Designing an antibody against SarZ

Target, the HTH-type transcriptional regulator SarZ: MELLKLSNQLCFPLYALSRKVTSHYLPLLDKIGLTYPQYLVMLVLWEENGVSVKELGYKLMLDSGTLSPMLKKLEDRELITRKRLKEDERVVIISLTETGEKLKERGAEIPEQIKCSLELTDKEVREMKALATGLLDKINKIEAVHNN

Starting antibody Fv: VH: QVQLTESGPGLVAPSQSLSITCTVSGFSLTSYDVHWVRQPPGKGLEWLVVIYQLGMSAYNSALKSRLSISKDNSKSQVFLKMNSLQTDDTAMYYCARRRSMDYWGQGTTLTVSS VL: DIELTQSPATLSVTPGDSVSLSCRASQSIGSLLHWYQQKSHESPRLLIKYATTLESGIPSRFSGSGSGTDFTLSINSVETEDFGMYFCQQNANPPLTFGGGTKLEIK

Predicted complex (target, then binder):
């Protein structure tokens, strides 16, 4: 069964690549006490403080069920606060604490460290990002045509 | 220098479809969300839709059945389509960067008339 | 939808006057409110983000205050280039909505 051979699968290399790249973040993020998904949440907040859970999900392509446990852990570490608007209990605003804002300085070191860890040139980073985002755009365009 | 520029058909008949393009420069569509906002002549501003960095989108619920948004990161273009146009869709159409809308295009006028 | 009510609809002043423009939200939006200026035949321009933060390049005579439901844009010593429309906008909950605007005009 040629179609069932692992070496003939398109999606497996993408899955493996995602795991390998994110695994290089582990030793770097351990030093600042964050998991990779938590680091992504912090990146959004460091750029735009005061974001609803819904908007955070749109930016990260994550649903609220996935986000809620991550946000609770970040809140328990006093890096963020979660504030529900009084009149609309479904809207929860996520904001940085002073501690969360100060962590930005250490978090800002990670991008260059990961680039060095993977031994990537600036050209390779640009090409990888262009390919990945181009494929995402293609998939999203297909979904928009169907108007879900 | 950050710039957004809208282009569209100008005049469209009722019941037809609108297709307008926002071309951006000075920033990447992988880094910032882009919003569409319209302003009927002499009236206020109405938010239509946003497309986020990774391609997810959210729509004004009153218009959702008629709107679609997409983008091409490599061309630095965002595309807005609106179906079943009526005369009250006549407006200036703007694209703007980010939720704070720190940069706006100059706008493109759409007139819906026979 | 979160409704924003701006008052007054029109404010007639002489250059040099200090003025305040009001924006009231139909429910609490925290500090998730922005202010824009729109001059005749121009696109809106961001003045104040997150209720109180002055956008880069905007003169210091502009300031914003408030949180929750009541917000104010203040202009200390209005200049001739300040005349035009002013809009507030909330980004707490989609659909993102704008106020009806306040026209600042010369007396």
């Amino acid at each position: 069964m040629e179609l069932l051979k692992l070496s003939n699968q398109l999606c497996f290399p993408l899955y493996a690549l995602s795991r390998k790249v994110t695994s290089h973040y582990l030793p770097l993020l351990d030093k600042i006490g964050l998991t990779y998904p938590q680091y992504l949440v912090m990146l959004v907040l460091w750029e735009e403080n005061g974001v609803s859970v819904k908007e955070l999900g749109y930016k990260l392509m994550l649903d609220s069920g996935t986000l809620s446990p991550m946000l609770k852990k970040l809140e328990d570490r006093e890096l963020i606060t979660r504030k529900r608007l009084k009149e609309d209990e479904r809207v929860v605003i996520i904001s940085l604490t002073e501690t969360g804002e100060k962590l930005k300085e250490r978090g800002a070191e990670i991008p260059e460290q990961i680039k060095c860890s993977l031994e990537l040139t600036d050209k390779e980073v640009r090409e990888m990002k262009a390919l990945a985002t181009g494929l995402l755009d293609k998939i999203n365009k297909i979904e928009a045509v169907h108007n879900n | 220098q950050v710039q957004l520029t809208e282009s569209g058909p100008g005049l469209v008949a009722p019941s037809q479809s609108l297709s307008i393009t926002c071309t951006v420069s000075g920033f990447s569509l992988t880094s910032y969300d882009v919003h569409w906002v319209r302003q009927p002549p002499g009236k206020g501003l109405e938010w239509l839709v946003v497309i986020y960095q990774l391609g997810m989108s959210a729509y004004n619920s009153a218009l959702k059945s008629r709107l679609s948004i997409s983008k091409d990161n490599s061309k630095s273009q965002v595309f807005l389509k609106m179906n079943s146009l009526q005369t009250d869709d006549t407006a200036m159409y703007y694209c703007a960067r980010r939720r704070s809308m720190d940069y706006w295009g100059q706008g493109t006028t759409l007139t819906v008339s026979s | 939808d979160i409704e924003l009510t701006q008052s007054p609809a029109t404010l007639s002043v002489t250059p040099g006057d200090s003025v305040s423009l009001s924006c009231r939200a139909s429910q609490s939006i925290g500090s998730l409110l922005h202010w824009y200026q729109q001059k005749s035949h121009e696109s809106p321009r961001l003045l104040i983000k997150y209720a109180t933060t002055l956008e880069s390049g905007i003169p210091s005579r502009f300031s914003g205050s408030g949180s929750g439901t009541d917000f104010t844009l203040s202009i200390n010593s209005v200049e001739t280039e300040d005349f035009g429309m002013y809009f507030c906008q909330q980004n707490a909950n989609p659909p993102l909505t704008f106020g009806g605007g306040t026209k600042l005009e010369i007396k």

The site combines a helical stretch carrying Glu55, Tyr58 and Lys59, nearby loop residues Glu48 and Met61, a helix bearing Thr133, Asp137 and Asn140, and strand residues Val91 and Ile93. Target residues have no prefix, while H: and L: mark the antibody's heavy and light chains, each numbered sequentially. All structures and binding changes here are computed, and none has been checked by measurement. Each round alters the parent, the best design so far.

1. What does H:R99S do in CDR-H3? Result: it is predicted to stabilize the complex, and this variant becomes the parent. Arginine packs against Glu55, whereas serine hydrogen-bonds to it. Elsewhere, H:Leu54 reaches Leu136, and Asp137 gains a backbone hydrogen bond from H:Gly55 and a salt bridge with H:Lys71. H:Asp33 loses its salt bridge to Lys59 but escapes the like charge of Glu48. The smaller side chain may let the heavy chain settle more closely.

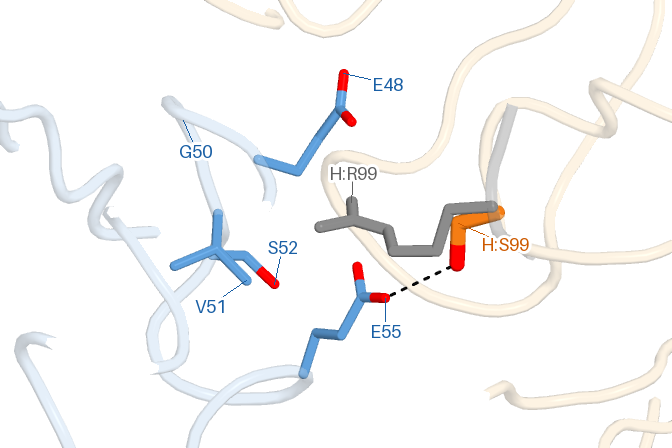
H:R99S near Glu48, Ser52 and Glu55, with the old side chain gray, the new one orange and target residues blue. In every panel, a dashed line is a polar contact in that particular model; a bond that most other predictions lack is treated as absent in the text.

2. How does H:R98S/L:S28T, in CDR-H3 and CDR-L1, fare? Result: predicted affinity decreases, so the parent stays. H:Arg98 forms salt bridges with Glu47 and Glu48, while serine offers only a hydrogen bond to Glu48. L:Thr28 still packs on Leu85, but the backbone hydrogen bond to Glu87 goes. Losing a positive charge beside two glutamates is a plausible cause, though the substitutions are not separated.

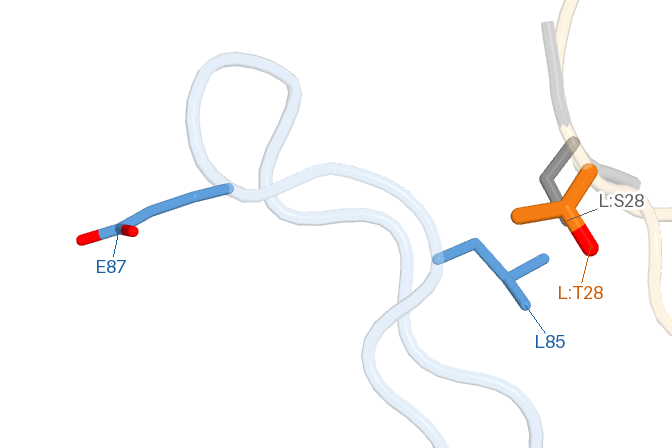
L:S28T with Leu85 and Glu87.

3. What follows from H:Y32G/L:G30D, in the first CDR of each chain? Result: a predicted loss, and neither is kept. H:Tyr32 only grazes Glu47, and glycine makes no lasting contact. L:Asp30 replaces a faint touch on Leu85 with a salt bridge to Lys83 and packing on Ile93. However, L:Tyr50 leaves Glu48 and L:Asn93 loses its hydrogen bond to Lys54, which may outweigh the new contacts.

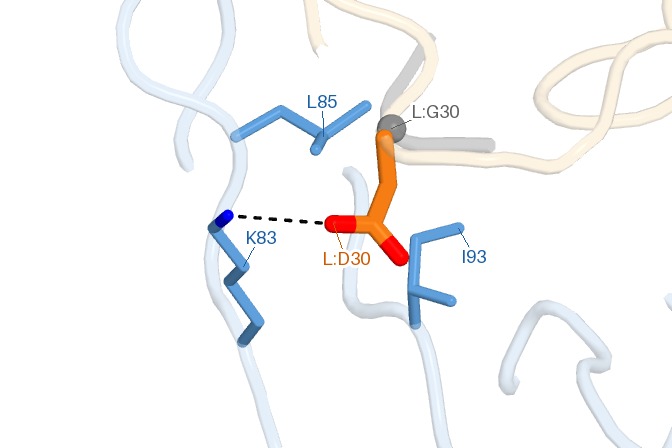
L:G30D with Lys83, Leu85 and Ile93.

4. What happens with H:L54I/H:S99W, in CDR-H2 and CDR-H3? Result: a large predicted loss, leaving the parent in place. H:Leu54 packs on Met61 and Leu136, with a backbone hydrogen bond to Asn140, but isoleucine merely brushes Thr133. Tryptophan trades serine's hydrogen bond for packing on Glu55 and Tyr58. The antibody adopts a different pose, perhaps because of the added bulk, the altered branching or both.

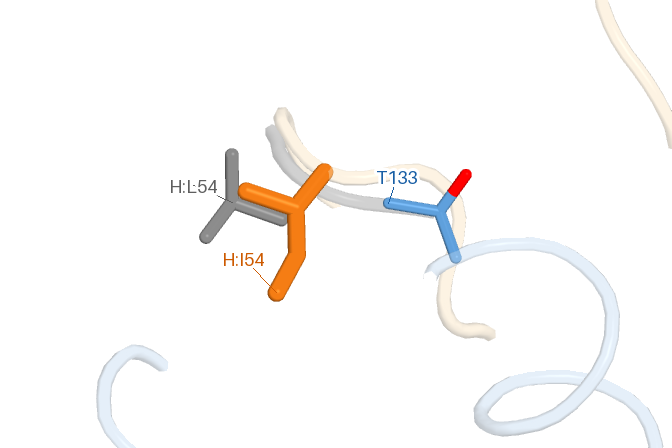
H:L54I with Thr133, the old binder laid onto the new pose.

5. Does L:Q27Y/L:L32I in CDR-L1 change anything? Result: predicted affinity is essentially unchanged, and the parent is retained. Isoleucine packs on Ile93 as leucine does. Tyrosine gives up glutamine's contact with Glu87 and just reaches Val91, while L:Ser28 loses its backbone hydrogen bond to Glu87. This suggests that the Glu87 contacts contribute little.

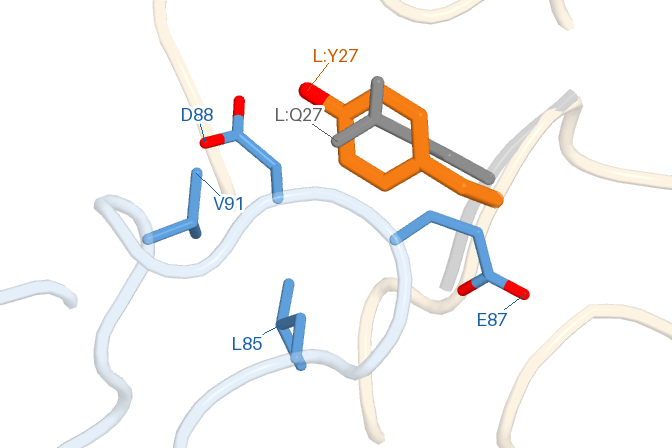
L:Q27Y with Leu85, Glu87, Asp88 and Val91.

6. How does CDR-H2 respond to H:L54D? Result: the substitution is predicted to destabilize the complex greatly and is dropped. No reliable pose emerges, so aspartate's contacts are unknown. Leucine's partners, Met61 and Leu136, are hydrophobic, and a carboxylate placed there would probably shed water without compensation, close to the negative Asp137.

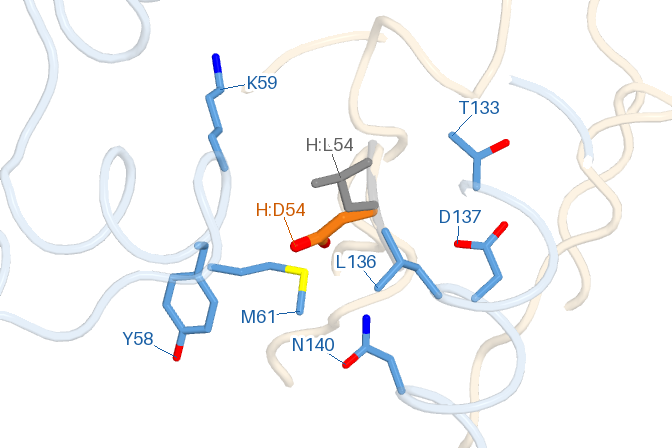
H:L54D laid onto the parent's pose, with Met61, Leu136, Asp137 and Asn140.

7. What about H:Y52K/L:K49E, in CDR-H2 and the light framework? Result: predicted affinity falls sharply, and the parent stands. H:Tyr52 lies against Glu55, Tyr58 and Lys59, whereas L:Lys49 has no persistent target contact. The variant cannot be placed with confidence. Removing the aromatic ring is the likelier explanation, but the framework charge reversal may also matter.

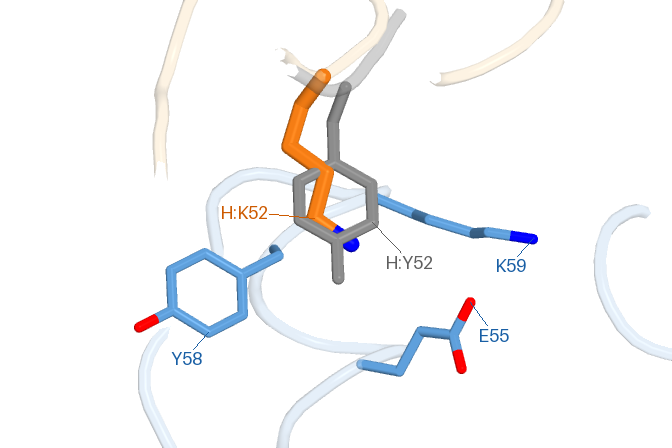
H:Y52K laid onto the parent's pose, with Glu55, Tyr58 and Lys59.

8. What is the effect of H:D33F in CDR-H1? Result: a steep predicted loss, so aspartate stays. In the parent, H:Asp33 sits near the like charge of Glu55, yet replacing it leaves no dependable pose. That contact does not explain the outcome. A bulky ring may simply not fit between the loop and the target's charged side chains.

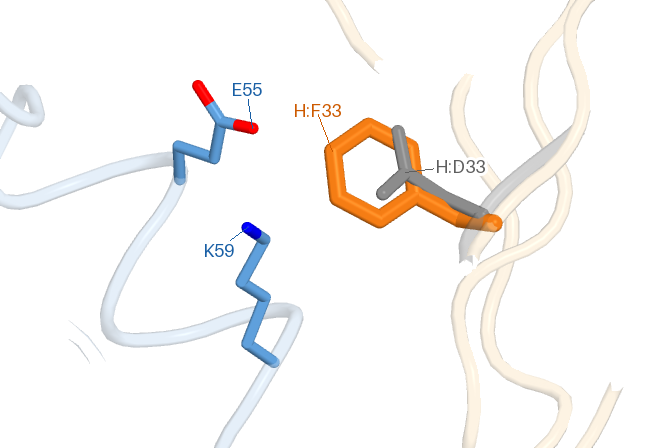
H:D33F laid onto the parent's pose, with Glu55 and Lys59.

9. Where does H:Y52Q/H:L54I take CDR-H2? Result: the pair is predicted to destabilize the complex severely and is discarded. The pose becomes too uncertain to read new contacts. Glutamine lacks the flat surface that tyrosine presents to Tyr58 and Lys59, and isoleucine, branching nearer the backbone, may fit Met61 and Leu136 less well. Either could be responsible.

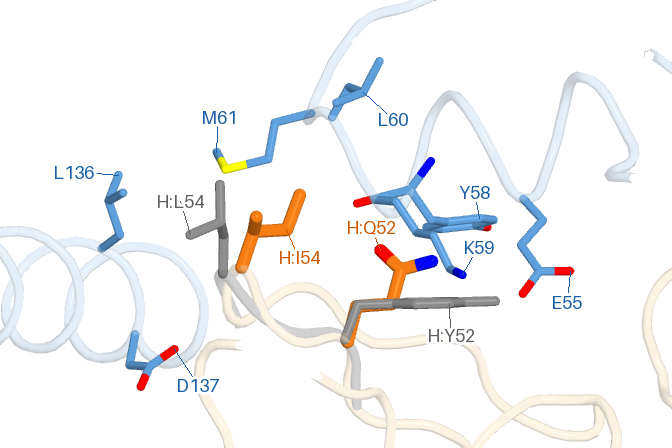
H:Y52Q/H:L54I laid onto the parent's pose, with Glu55, Tyr58, Lys59, Met61 and Leu136.

10. What comes of H:M56T/L:P94L, in CDR-H2 and CDR-L3? Result: predicted affinity increases, and both pass into the new parent. Methionine packs on Tyr58 and Met61, while threonine keeps Met61 and hydrogen-bonds to the backbone of Tyr58. Light position 94 switches from proline against Lys54 to leucine against Tyr58. H:Tyr52 gains a hydrogen bond to Glu55, and the CDR-L1 contacts with Glu87 lapse. The two chains seem to hold Tyr58 in complementary ways, though neither substitution can be credited alone.

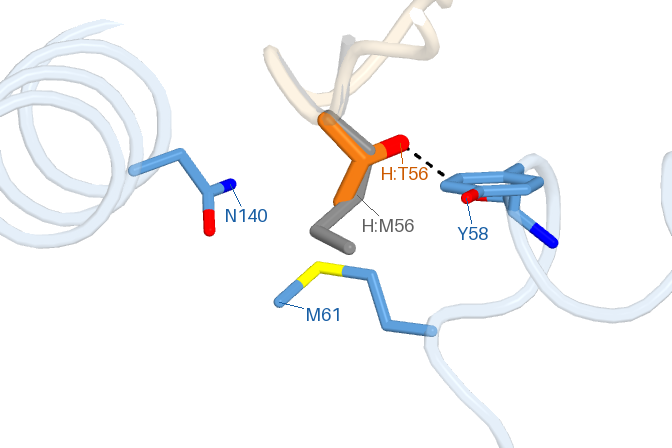
H:M56T with Tyr58, Met61 and Asn140.

11. How does H:S57P in CDR-H2 compare? Result: a predicted loss, so serine remains. Both residues make only glancing contact with Tyr58, but their neighbours change. H:Gly55 loses its hydrogen bond to Asp137, and H:Thr56 exchanges its hydrogen bond and Met61 contact for packing on Tyr58. Proline's constrained backbone probably reshapes the loop.

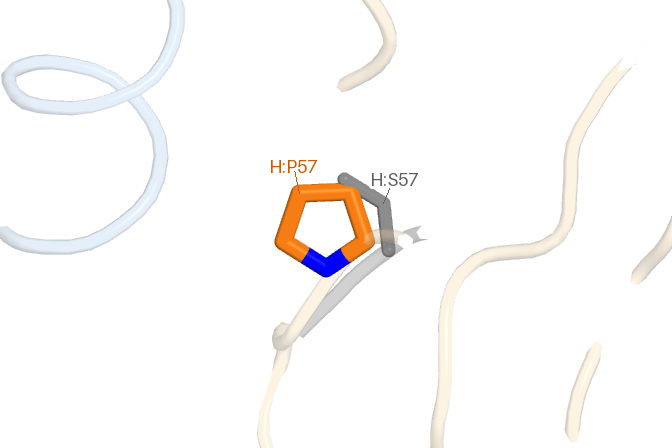
H:S57P, with no target residue close enough to be drawn.

12. What does H:L54E do in CDR-H2? Result: predicted affinity decreases greatly, and leucine is kept. As with aspartate, no trustworthy pose is found. Glutamate is longer, but its charge presumably suits leucine's place against Met61 and Leu136 no better.

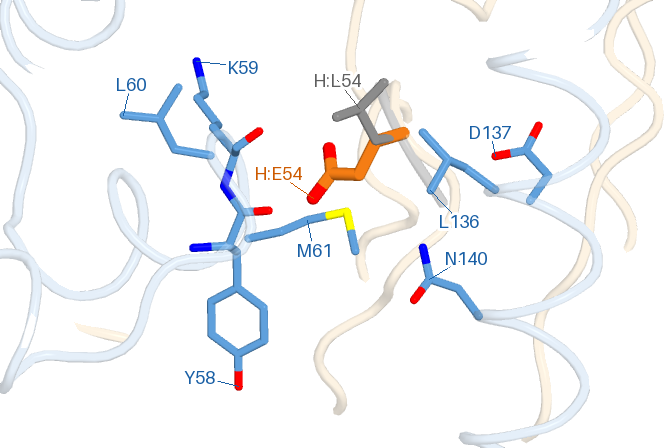
H:L54E laid onto the parent's pose, with Met61, Leu136, Asp137 and Asn140.

13. How does H:R98N/L:S28M, in CDR-H3 and CDR-L1, turn out? Result: a large predicted loss, and the parent holds. Asparagine hydrogen-bonds to Glu48 and packs against it, but both of arginine's salt bridges disappear, as does the bond from L:Asn93 to Lys54. Methionine makes firmer contact with Leu85 than serine does. As in round 2, the missing charge is a likely cause, although light position 28 again changes alongside it.

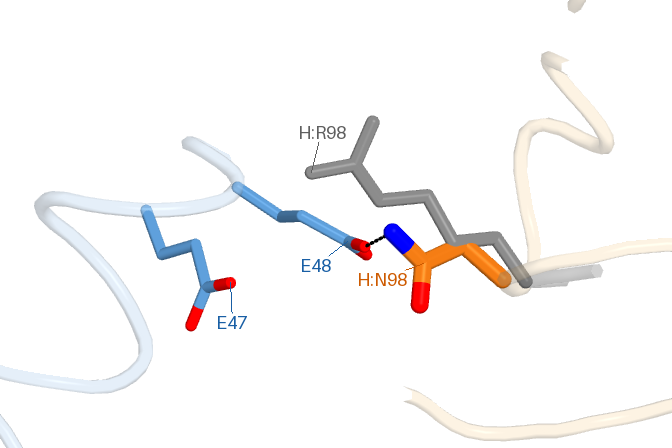
H:R98N with Glu47 and Glu48.

14. What happens with L:L94K in CDR-L3? Result: it is predicted to destabilize the complex strongly and is not adopted. Lysine abandons leucine's packing on Tyr58 for a salt bridge with Glu55. The Glu87 contacts return, but H:Arg98 loses Glu47, and the hydrogen bonds from L:Asn91 to Glu55 and L:Asn93 to Lys54 break. The new salt bridge apparently cannot repay the disruption around it.

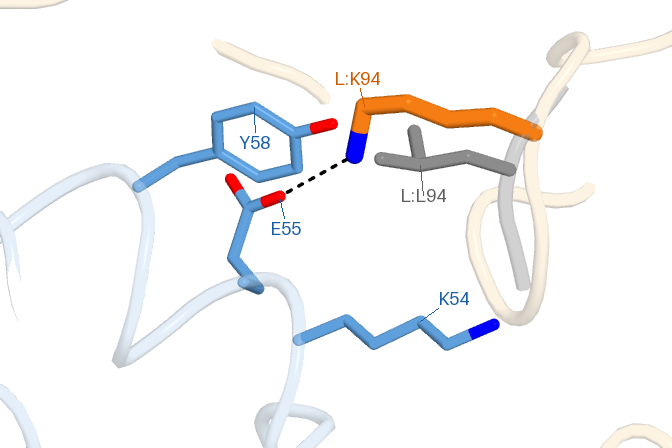
L:L94K with Lys54, Glu55 and Tyr58.

The best design is the parent from round 10, carrying H:R99S/H:M56T/L:P94L. Its predicted affinity is far higher than the starting antibody's, and its interface is modelled with confidence.

Final sequence: VH: QVQLTESGPGLVAPSQSLSITCTVSGFSLTSYDVHWVRQPPGKGLEWLVVIYQLGTSAYNSALKSRLSISKDNSKSQVFLKMNSLQTDDTAMYYCARRSSMDYWGQGTTLTVSS VL: DIELTQSPATLSVTPGDSVSLSCRASQSIGSLLHWYQQKSHESPRLLIKYATTLESGIPSRFSGSGSGTDFTLSINSVETEDFGMYFCQQNANLPLTFGGGTKLEIK

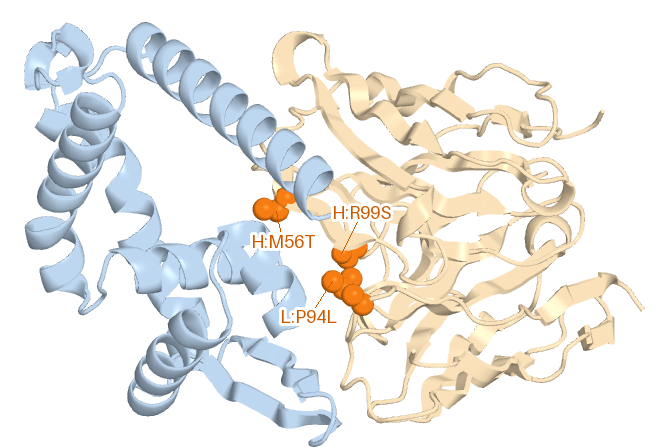
The whole final complex, with the target pale blue, the binder pale orange and side chains that differ from the start as orange spheres.

The predictions favor a binder that surrounds Tyr58 and supplies Glu55 with neutral hydrogen-bond donors. That means an aromatic H:Tyr52, a small polar H:Ser99, and H:Thr56 together with the hydrophobic L:Leu94, supported by L:Asn91 and L:Asn93 at Glu55 and Lys54. H:Leu54 provides nonpolar packing against Met61 and Leu136. Positive charge appears to suit H:Arg98, facing Glu47 and Glu48, and H:Lys71, facing Asp137, while H:Asp33 pairs with Lys59 in the final model.

The predictions disfavor acids at heavy position 54, phenylalanine at heavy 33, proline at heavy 57 and lysine at light 94. Replacing H:Tyr52 or H:Arg98 also looks costly, though both are tested only in combinations. An added salt bridge is not enough to expect a gain when existing packing and hydrogen bonds are lost along the way.